# Minibinder variants against a Bacillus ABM domain-containing protein

The binder covers a surface of this Bacillus ABM domain-containing protein where helices and a loop lie beside β-strands.

Target: MFIVTKLIHIKYEYENELLYGLKQYYPSPGTNGCINIEFSHVHRTNDKAEYMIRLLWKTQQDYHTWLSQREGHVTLKHKIQGYILSSKSNATYVH

Starting binder, a helical minibinder of 84 residues: NIVDLAKSRFKKMSGFLEKHASKQPKLGKRFNKLVKSFKTLIKKLKKVDLHDDDKIENIIDKFEDVYADLEELREDFRKFKRSQ

Computed backbone of the complex, before any changes:
């Protein structure tokens, strides 16, 4: 199992729009080798929210294949990126 | 692997242009720039730690820019052929 973990800070006023857009951007669980997608609210301040996104993949290759072939979502990704203040992403194998 | 996926996609999109790049020098120059950009991105992708997902996503986004420009160039070549 291959896990991609993202920590994002988002503009407070666009929190709902961003979360909806991210759920449309990522594949449905059970497709493309994606096992599950978890959104966790971590922290909130007066002007930003912090979320952790955990993407669970059967293999690293499944994730890289999806990442390389998501061309149909470029417009959606650009809109989503406009709401993101900062992000950090890491990936690892687990059982 | 991710390098092979990028190469395969570029080859699929560029085959027509490779055959016809010499027929229109302005469009051929644009194609050569995209080939150079693609090769630079492949070198970067080969050196990146595959667990550094920030760098992987950044490089993949730059590949998407190249693919978008390549599709635009293919369309411009189609317009050129129709005008002959």
């Amino acid at each position: 199992m291959f896990i991609v973990t993202k920590l994002i800070h988002i503009k407070y006023e666009y929190e709902n729009e961003l979360l909806y857009g991210l759920k449309q951007y990522y594949p449905s669980p059970g497709t493309n080798g994606c096992i599950n997608i978890e959104f966790s609210h971590v922290h909130r301040t007066n002007d930003k929210a912090e979320y952790m996104i955990r993407l669970l993949w059967k293999t690293q290759q499944d994730y890289h294949t999806w990442l390389s072939q998501r061309e149909g979502h470029v417009t959606l990704k650009h809109k989503i990126q406009g709401y993101i203040l900062s992000s950090k992403s890491n990936a690892t194998y687990v059982h | 692997n991710i390098v092979d996926l990028a190469k395969s996609r570029f080859k699929k999109m560029s085959g027509f242009l490779e055959k016809h790049a010499s027929k229109q020098p302005k469009l051929g120059k644009r194609f050569n720039k995209l080939v150079k950009s693609f090769k630079t991105l492949i070198k970067k992708l080969k050196k990146v730690d595959l667990h550094d997902d920030d760098k992987i996503e950044n490089i993949i986004d730059k590949f998407e820019d190249v693919y978008a420009d390549l599709e635009e160039l293919r369309e411009d070549f189609r317009k050129f052929k129709r005008s002959q």

At the start, binder helix 1 rests on target H64, T65 and S68, a loop reaches target Q60 and A91, and helix 3 spans both the strands and the helices. Every structure and binding outcome here comes from computation, with no experimental measurement behind it.

## Step 1: E57W

In simulations of the complex, the E57W variant is predicted to bind less favorably than the starting design, which remains the incumbent. On helix 3, E57 forms a salt bridge with target K6, hydrogen-bonds to Y63 and lies against L67. Tryptophan cannot pair with the lysine's charge, and the variant has no reliable placement.

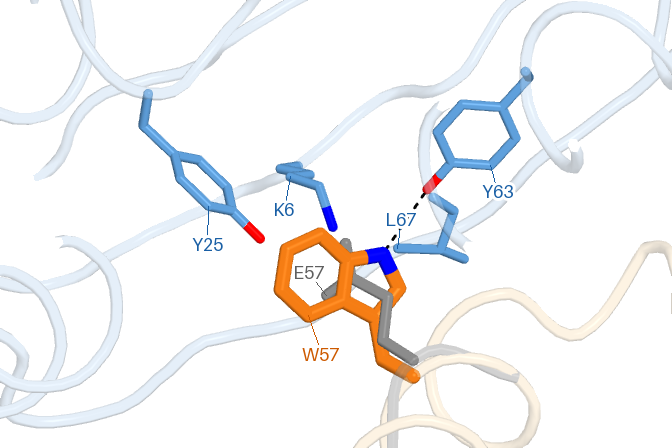
E57W beside target K6, Y25, Y63 and L67, with the old side chain gray, the new one orange and target residues blue. Throughout, dashed lines are the polar contacts of just the one model drawn; the discussion ignores those that don't recur across predictions.

## Step 2: H51M

The H51M mutant is expected to bind more avidly than the incumbent, and replaces it. This loop position trades a backbone hydrogen bond with target A91 for packing against F2, T92 and Y93. Flexible, nonpolar methionine probably suits those aromatic rings.

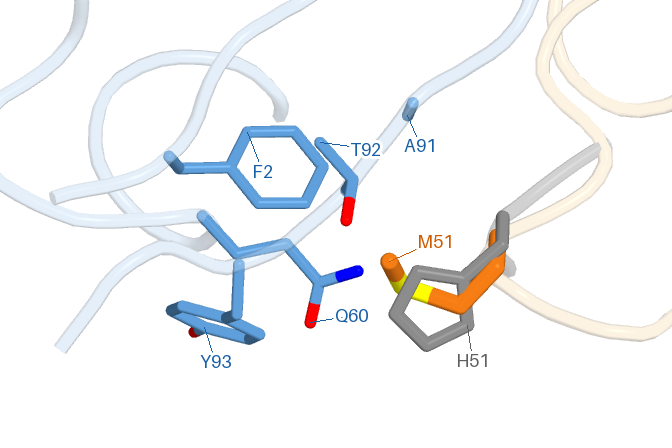
H51M with target F2, Q60, A91, T92 and Y93.

## Step 3: D53F

Summary for D53F: a large predicted setback. On helix 3, D53 pairs with target K6 and hydrogen-bonds to Y63 and S89. The variant cannot be placed confidently, perhaps because the ring is too bulky for the site.

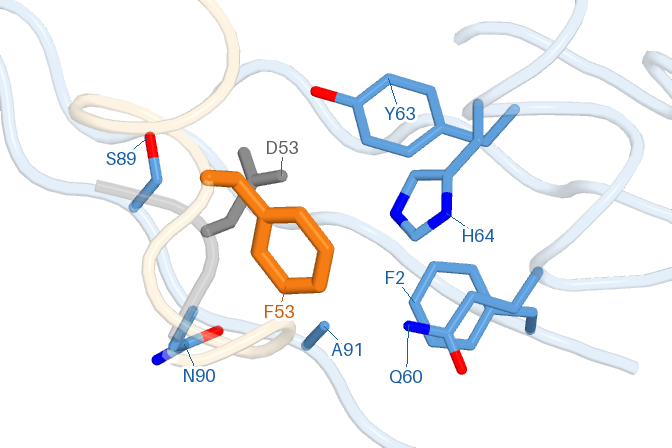
D53F near target Y63, S89, N90 and A91.

## Step 4: E57F

The E57F variant is predicted to lose much of its affinity. Like tryptophan, phenylalanine removes the carboxylate that engages target K6 and Y63, a plausible cause, though no dependable complex emerges.

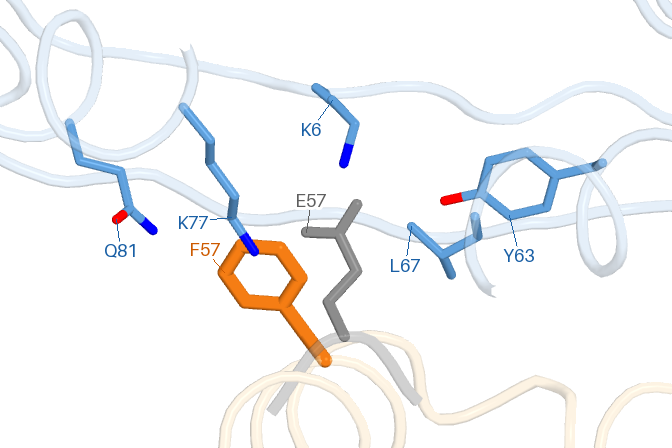
E57F laid onto the earlier design's pose, near target K6, Y63 and L67.

## Step 5: N1S

The computed binding call for N1S is no change, so the incumbent stays. The binder's first residue only grazes target Q61, and serine makes no lasting contact. Binder R9 loses its salt bridge to target E71 at no evident cost.

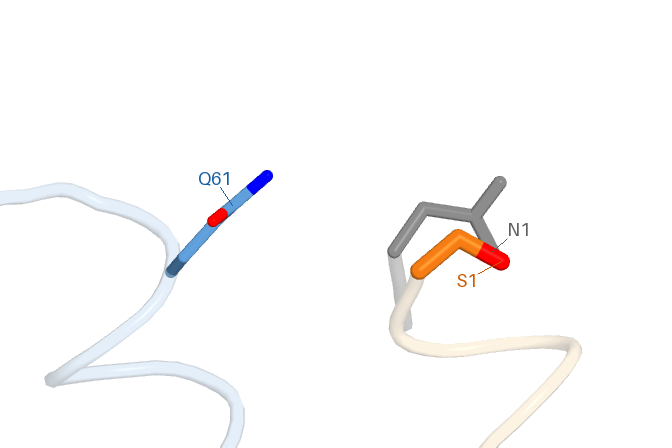
N1S beside target Q61.

## Step 6: L50F, D53M and D61T

This variant's predicted affinity drops sharply. In the incumbent, loop residue L50 lies against target H64, while D53 and D61 on helix 3 pair with target K6 and K77. Both charges go, but the binding geometry is uncertain and no single mutation can be blamed.

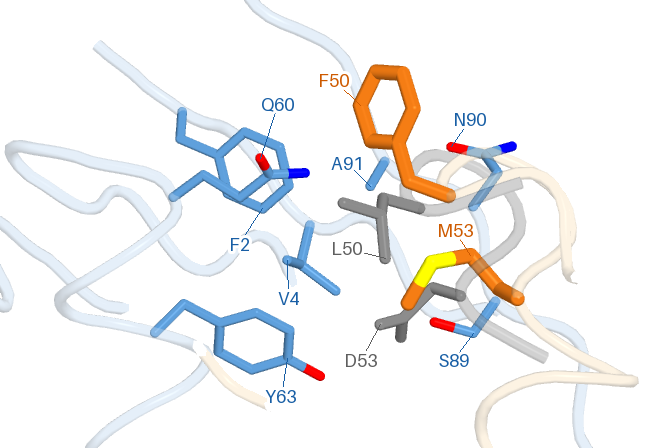
D53M and L50F laid onto the earlier design's pose, near target V4, Q60, Y63 and S89.

## Step 7: I60M

In simulations, the I60M variant is predicted to bind more favorably and becomes the incumbent. On helix 3, isoleucine touches only target L67. Methionine keeps that contact and adds S68, plus a backbone hydrogen bond with R70. Its longer, unbranched chain seems to reach further along the surface.

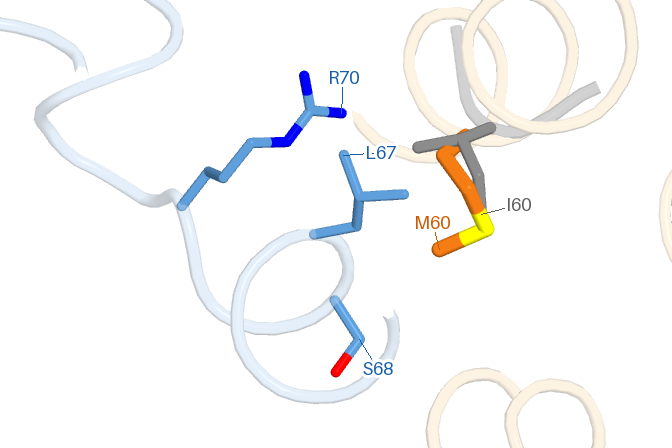
I60M with target L67, S68 and R70.

## Step 8: L50F, E57R and D65V

This mutant is expected to bind far less avidly than the incumbent, and its placement is unresolved. Arginine puts a positive charge where E57 pairs with target K6 and K77, so repulsion is plausible. Enlarging L50 beside target H64, or replacing D65, which skims target H78, may also contribute.

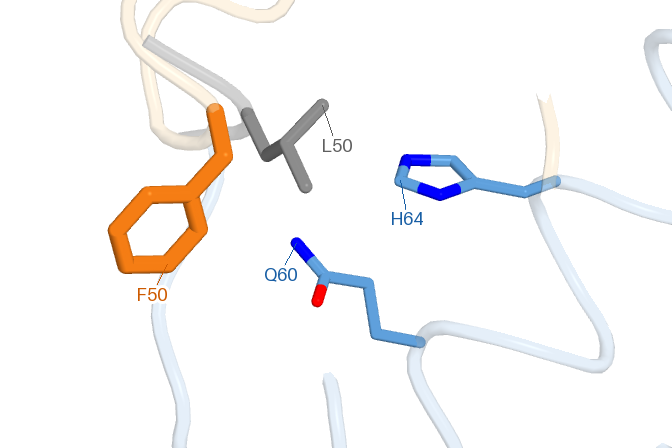
L50F laid onto the earlier design's pose, beside target Q60 and H64.

## Step 9: R9M

Summary for R9M: a predicted setback. From helix 1, R9 hydrogen-bonds to the backbone of target S68. Methionine leans on target Q69 instead, apparently a poor exchange. Binder E57 also shifts, losing target K77 and regaining Y63.

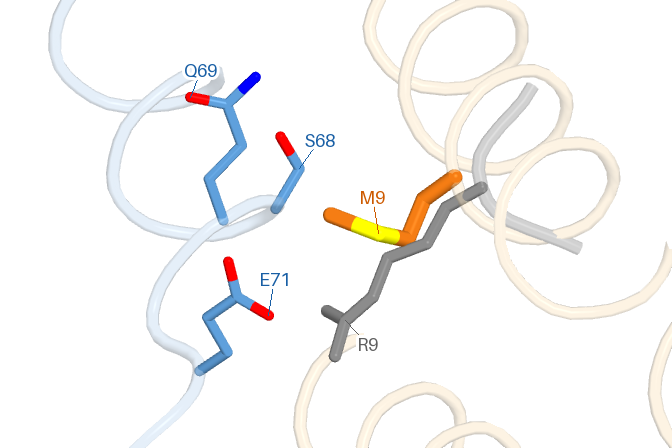
R9M with target S68, Q69 and E71.

## Step 10: M60E

The M60E variant loses much of its modelled affinity and finds no convincing orientation. M60 covers target L67 and S68, and burying a carboxylate against leucine is likely costly, even with target R70 nearby.

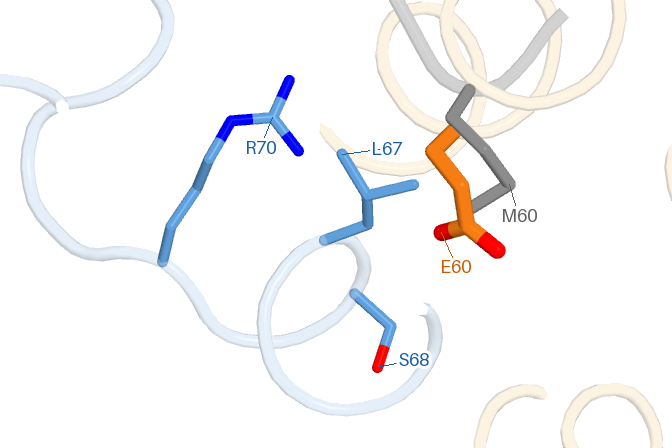
M60E with target L67, S68 and R70.

## Step 11: D53V

The computed binding call for D53V is a gain, and the mutation is carried forward. Aspartate's polar bonds to target K6, Y63 and S89 give way to packing against V4, Y63, S89 and A91. Binder D54 and E57 gain hydrogen bonds to target S89 and Y63, respectively. Given the phenylalanine result, the site appears to favor a nonpolar group provided it is compact.

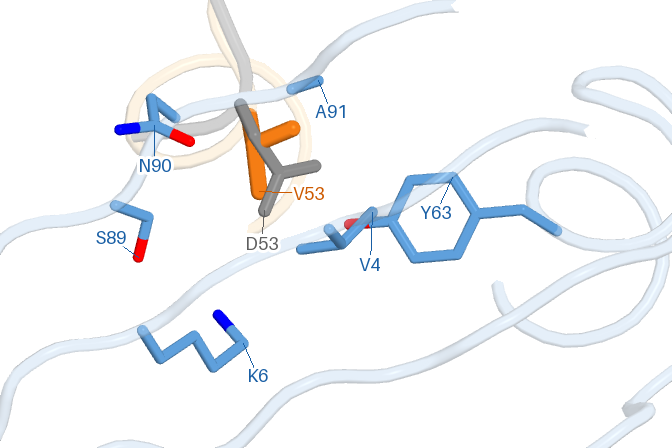
D53V with target V4, K6, Y63, S89, N90 and A91.

## Step 12: Q24N, I56L and F63A

This variant's predicted affinity increases, and all three mutations join the incumbent. On helix 3, I56 barely reaches target L67, whereas leucine settles against it, as does binder I2. Positions 24 and 63 make no persistent target contact before or after. I56L offers the most direct explanation, but no variant isolates it.

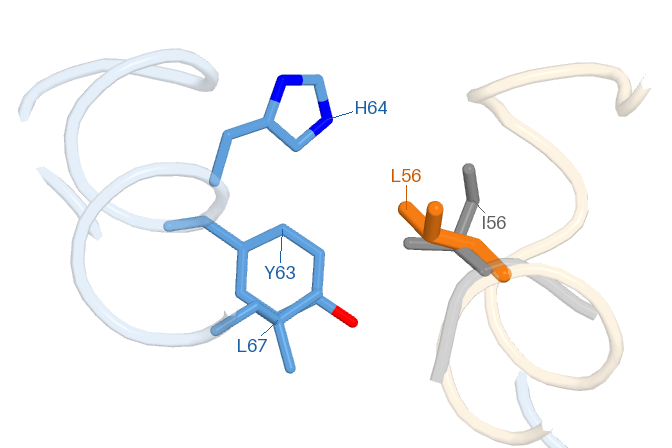
I56L with target Y63, H64 and L67.

## Step 13: V35T

In simulations, the V35T variant is predicted to bind about as favorably as the incumbent and is not kept. Neither side chain engages the target from this helix 2 position.

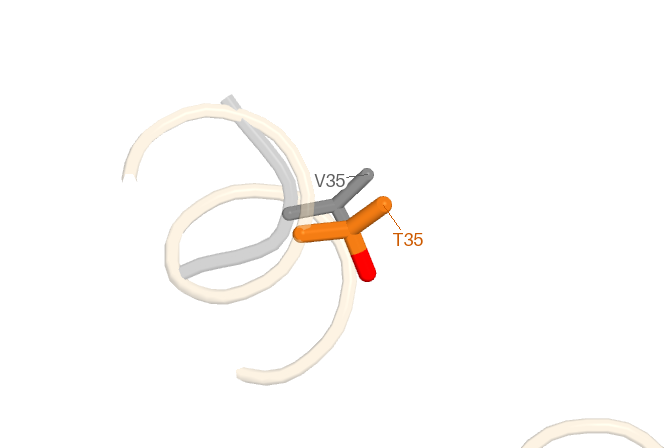
V35T, with no target residue close enough to draw.

## Step 14: N24D, D49N and K81L

This mutant is expected to bind much as the incumbent does, and is set aside. The two loop positions and position 81 on helix 3 stay out of steady contact, which probably explains why their charges matter little.

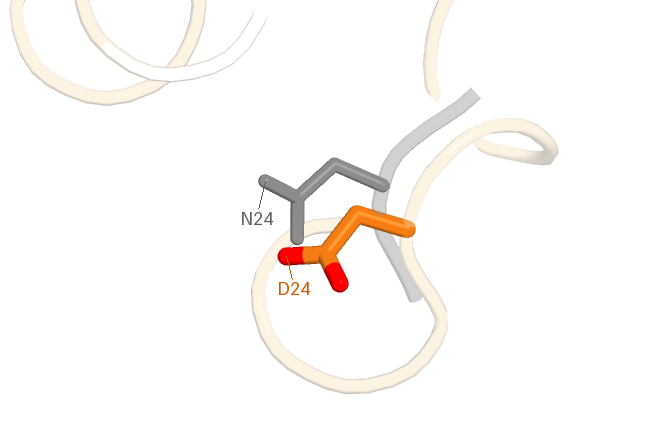
N24D, with no target residue within drawing range.

## Step 15: V53A

Summary for V53A: a predicted setback. Alanine retains contact with target S89 and N90 but no longer reaches V4 or Y63. It seems to underfill the site that phenylalanine may overfill.

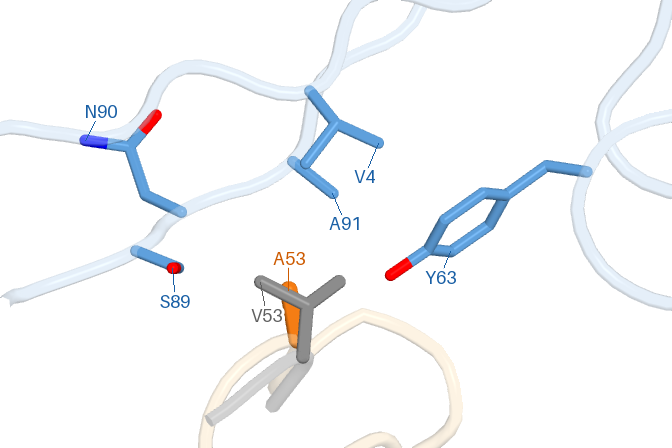
V53A with target V4, Y63, S89, N90 and A91.

## Step 16: E57S

The E57S variant is predicted to lose affinity. Serine only brushes target Y63 and L67, giving up the K6 salt bridge and Y63 hydrogen bond. With both small and aromatic replacements faring worse, glutamate's charge and reach look important.

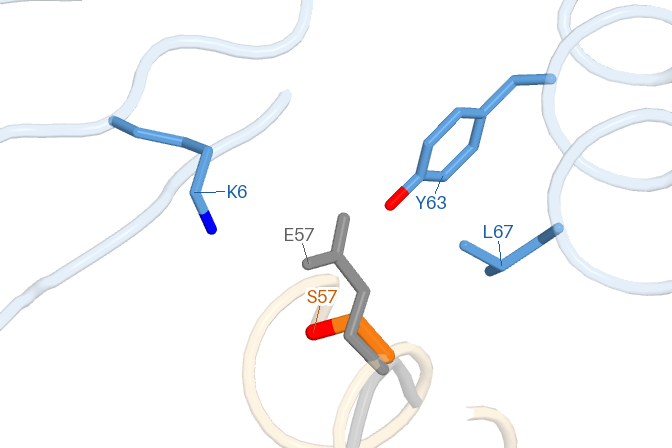
E57S with target K6, Y63 and L67.

## Step 17: K7E, S37R and M51L

The computed binding call for this trio is no change, and the incumbent stands. Positions 7 and 37, on helices 1 and 2, hold no target contact. Leucine at 51 keeps target F2 but loses A91 and Y93, hinting that F2 is the main partner there.

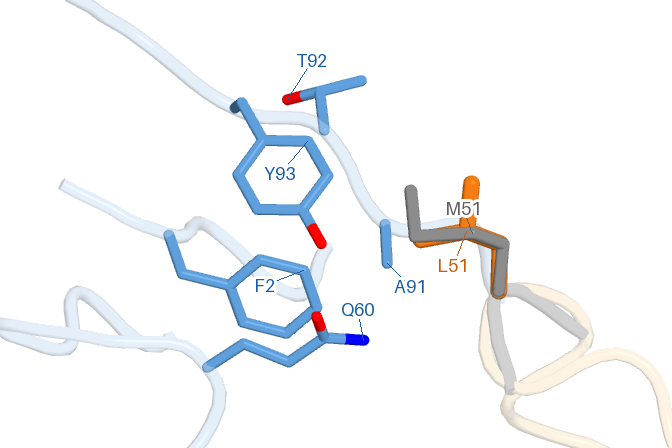
M51L with target F2, Q60, A91, T92 and Y93.

## Step 18: L5F, L56P and E64A

This variant's predicted affinity falls steeply. Binder L5, L56 and E64 rest on target S68, L67 and R70, respectively, while their replacements make only glancing contacts. Proline may also distort helix 3, and binder V53 loses target Y63, but the mutations' effects cannot be separated.

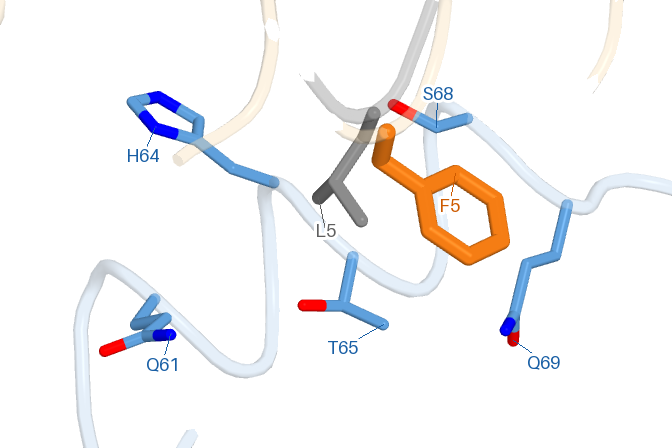
L5F with target Q61, H64, T65, S68 and Q69.

## The final incumbent

The best design is the step 12 variant, carrying Q24N, H51M, D53V, I56L, I60M and F63A. It is predicted to bind far better than the start, with a confidently modelled interface.

Final binder: NIVDLAKSRFKKMSGFLEKHASKNPKLGKRFNKLVKSFKTLIKKLKKVDLMDVDKLENIMDKAEDVYADLEELREDFRKFKRSQ

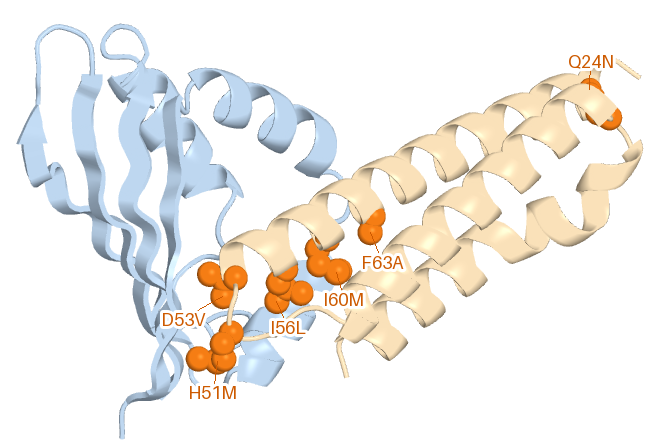
The final complex, with the target pale blue, the binder pale orange and side chains that differ from the start as orange spheres.

## What this target wants from a binder

The predictions favor nonpolar packing, supplied mostly by helix 3 and the preceding loop. Position 53 does best with a compact valine against target V4 and Y63, position 60 with methionine across target L67 and S68, and position 51 with methionine, or possibly leucine, on target F2. Binder L56 and I2 also cover target L67, and L50 meets target H64, though their individual contributions are untested.

Around that packing, the models favor polar partners, most clearly glutamate at 57 for target K6 and Y63, and arginine at 9 for the backbone of target S68. In the final model, binder D61 also pairs with target R70 and K77, and D54 hydrogen-bonds to target S89.

The predictions argue against aromatic residues at 53 or 57, shrinking those positions to alanine and serine, respectively, and a negative charge at 60. Arginine at 57, proline at 56 and phenylalanine at 50 are suspect, but appear only in combinations. Mutations confined to positions away from the interface leave predicted binding about the same.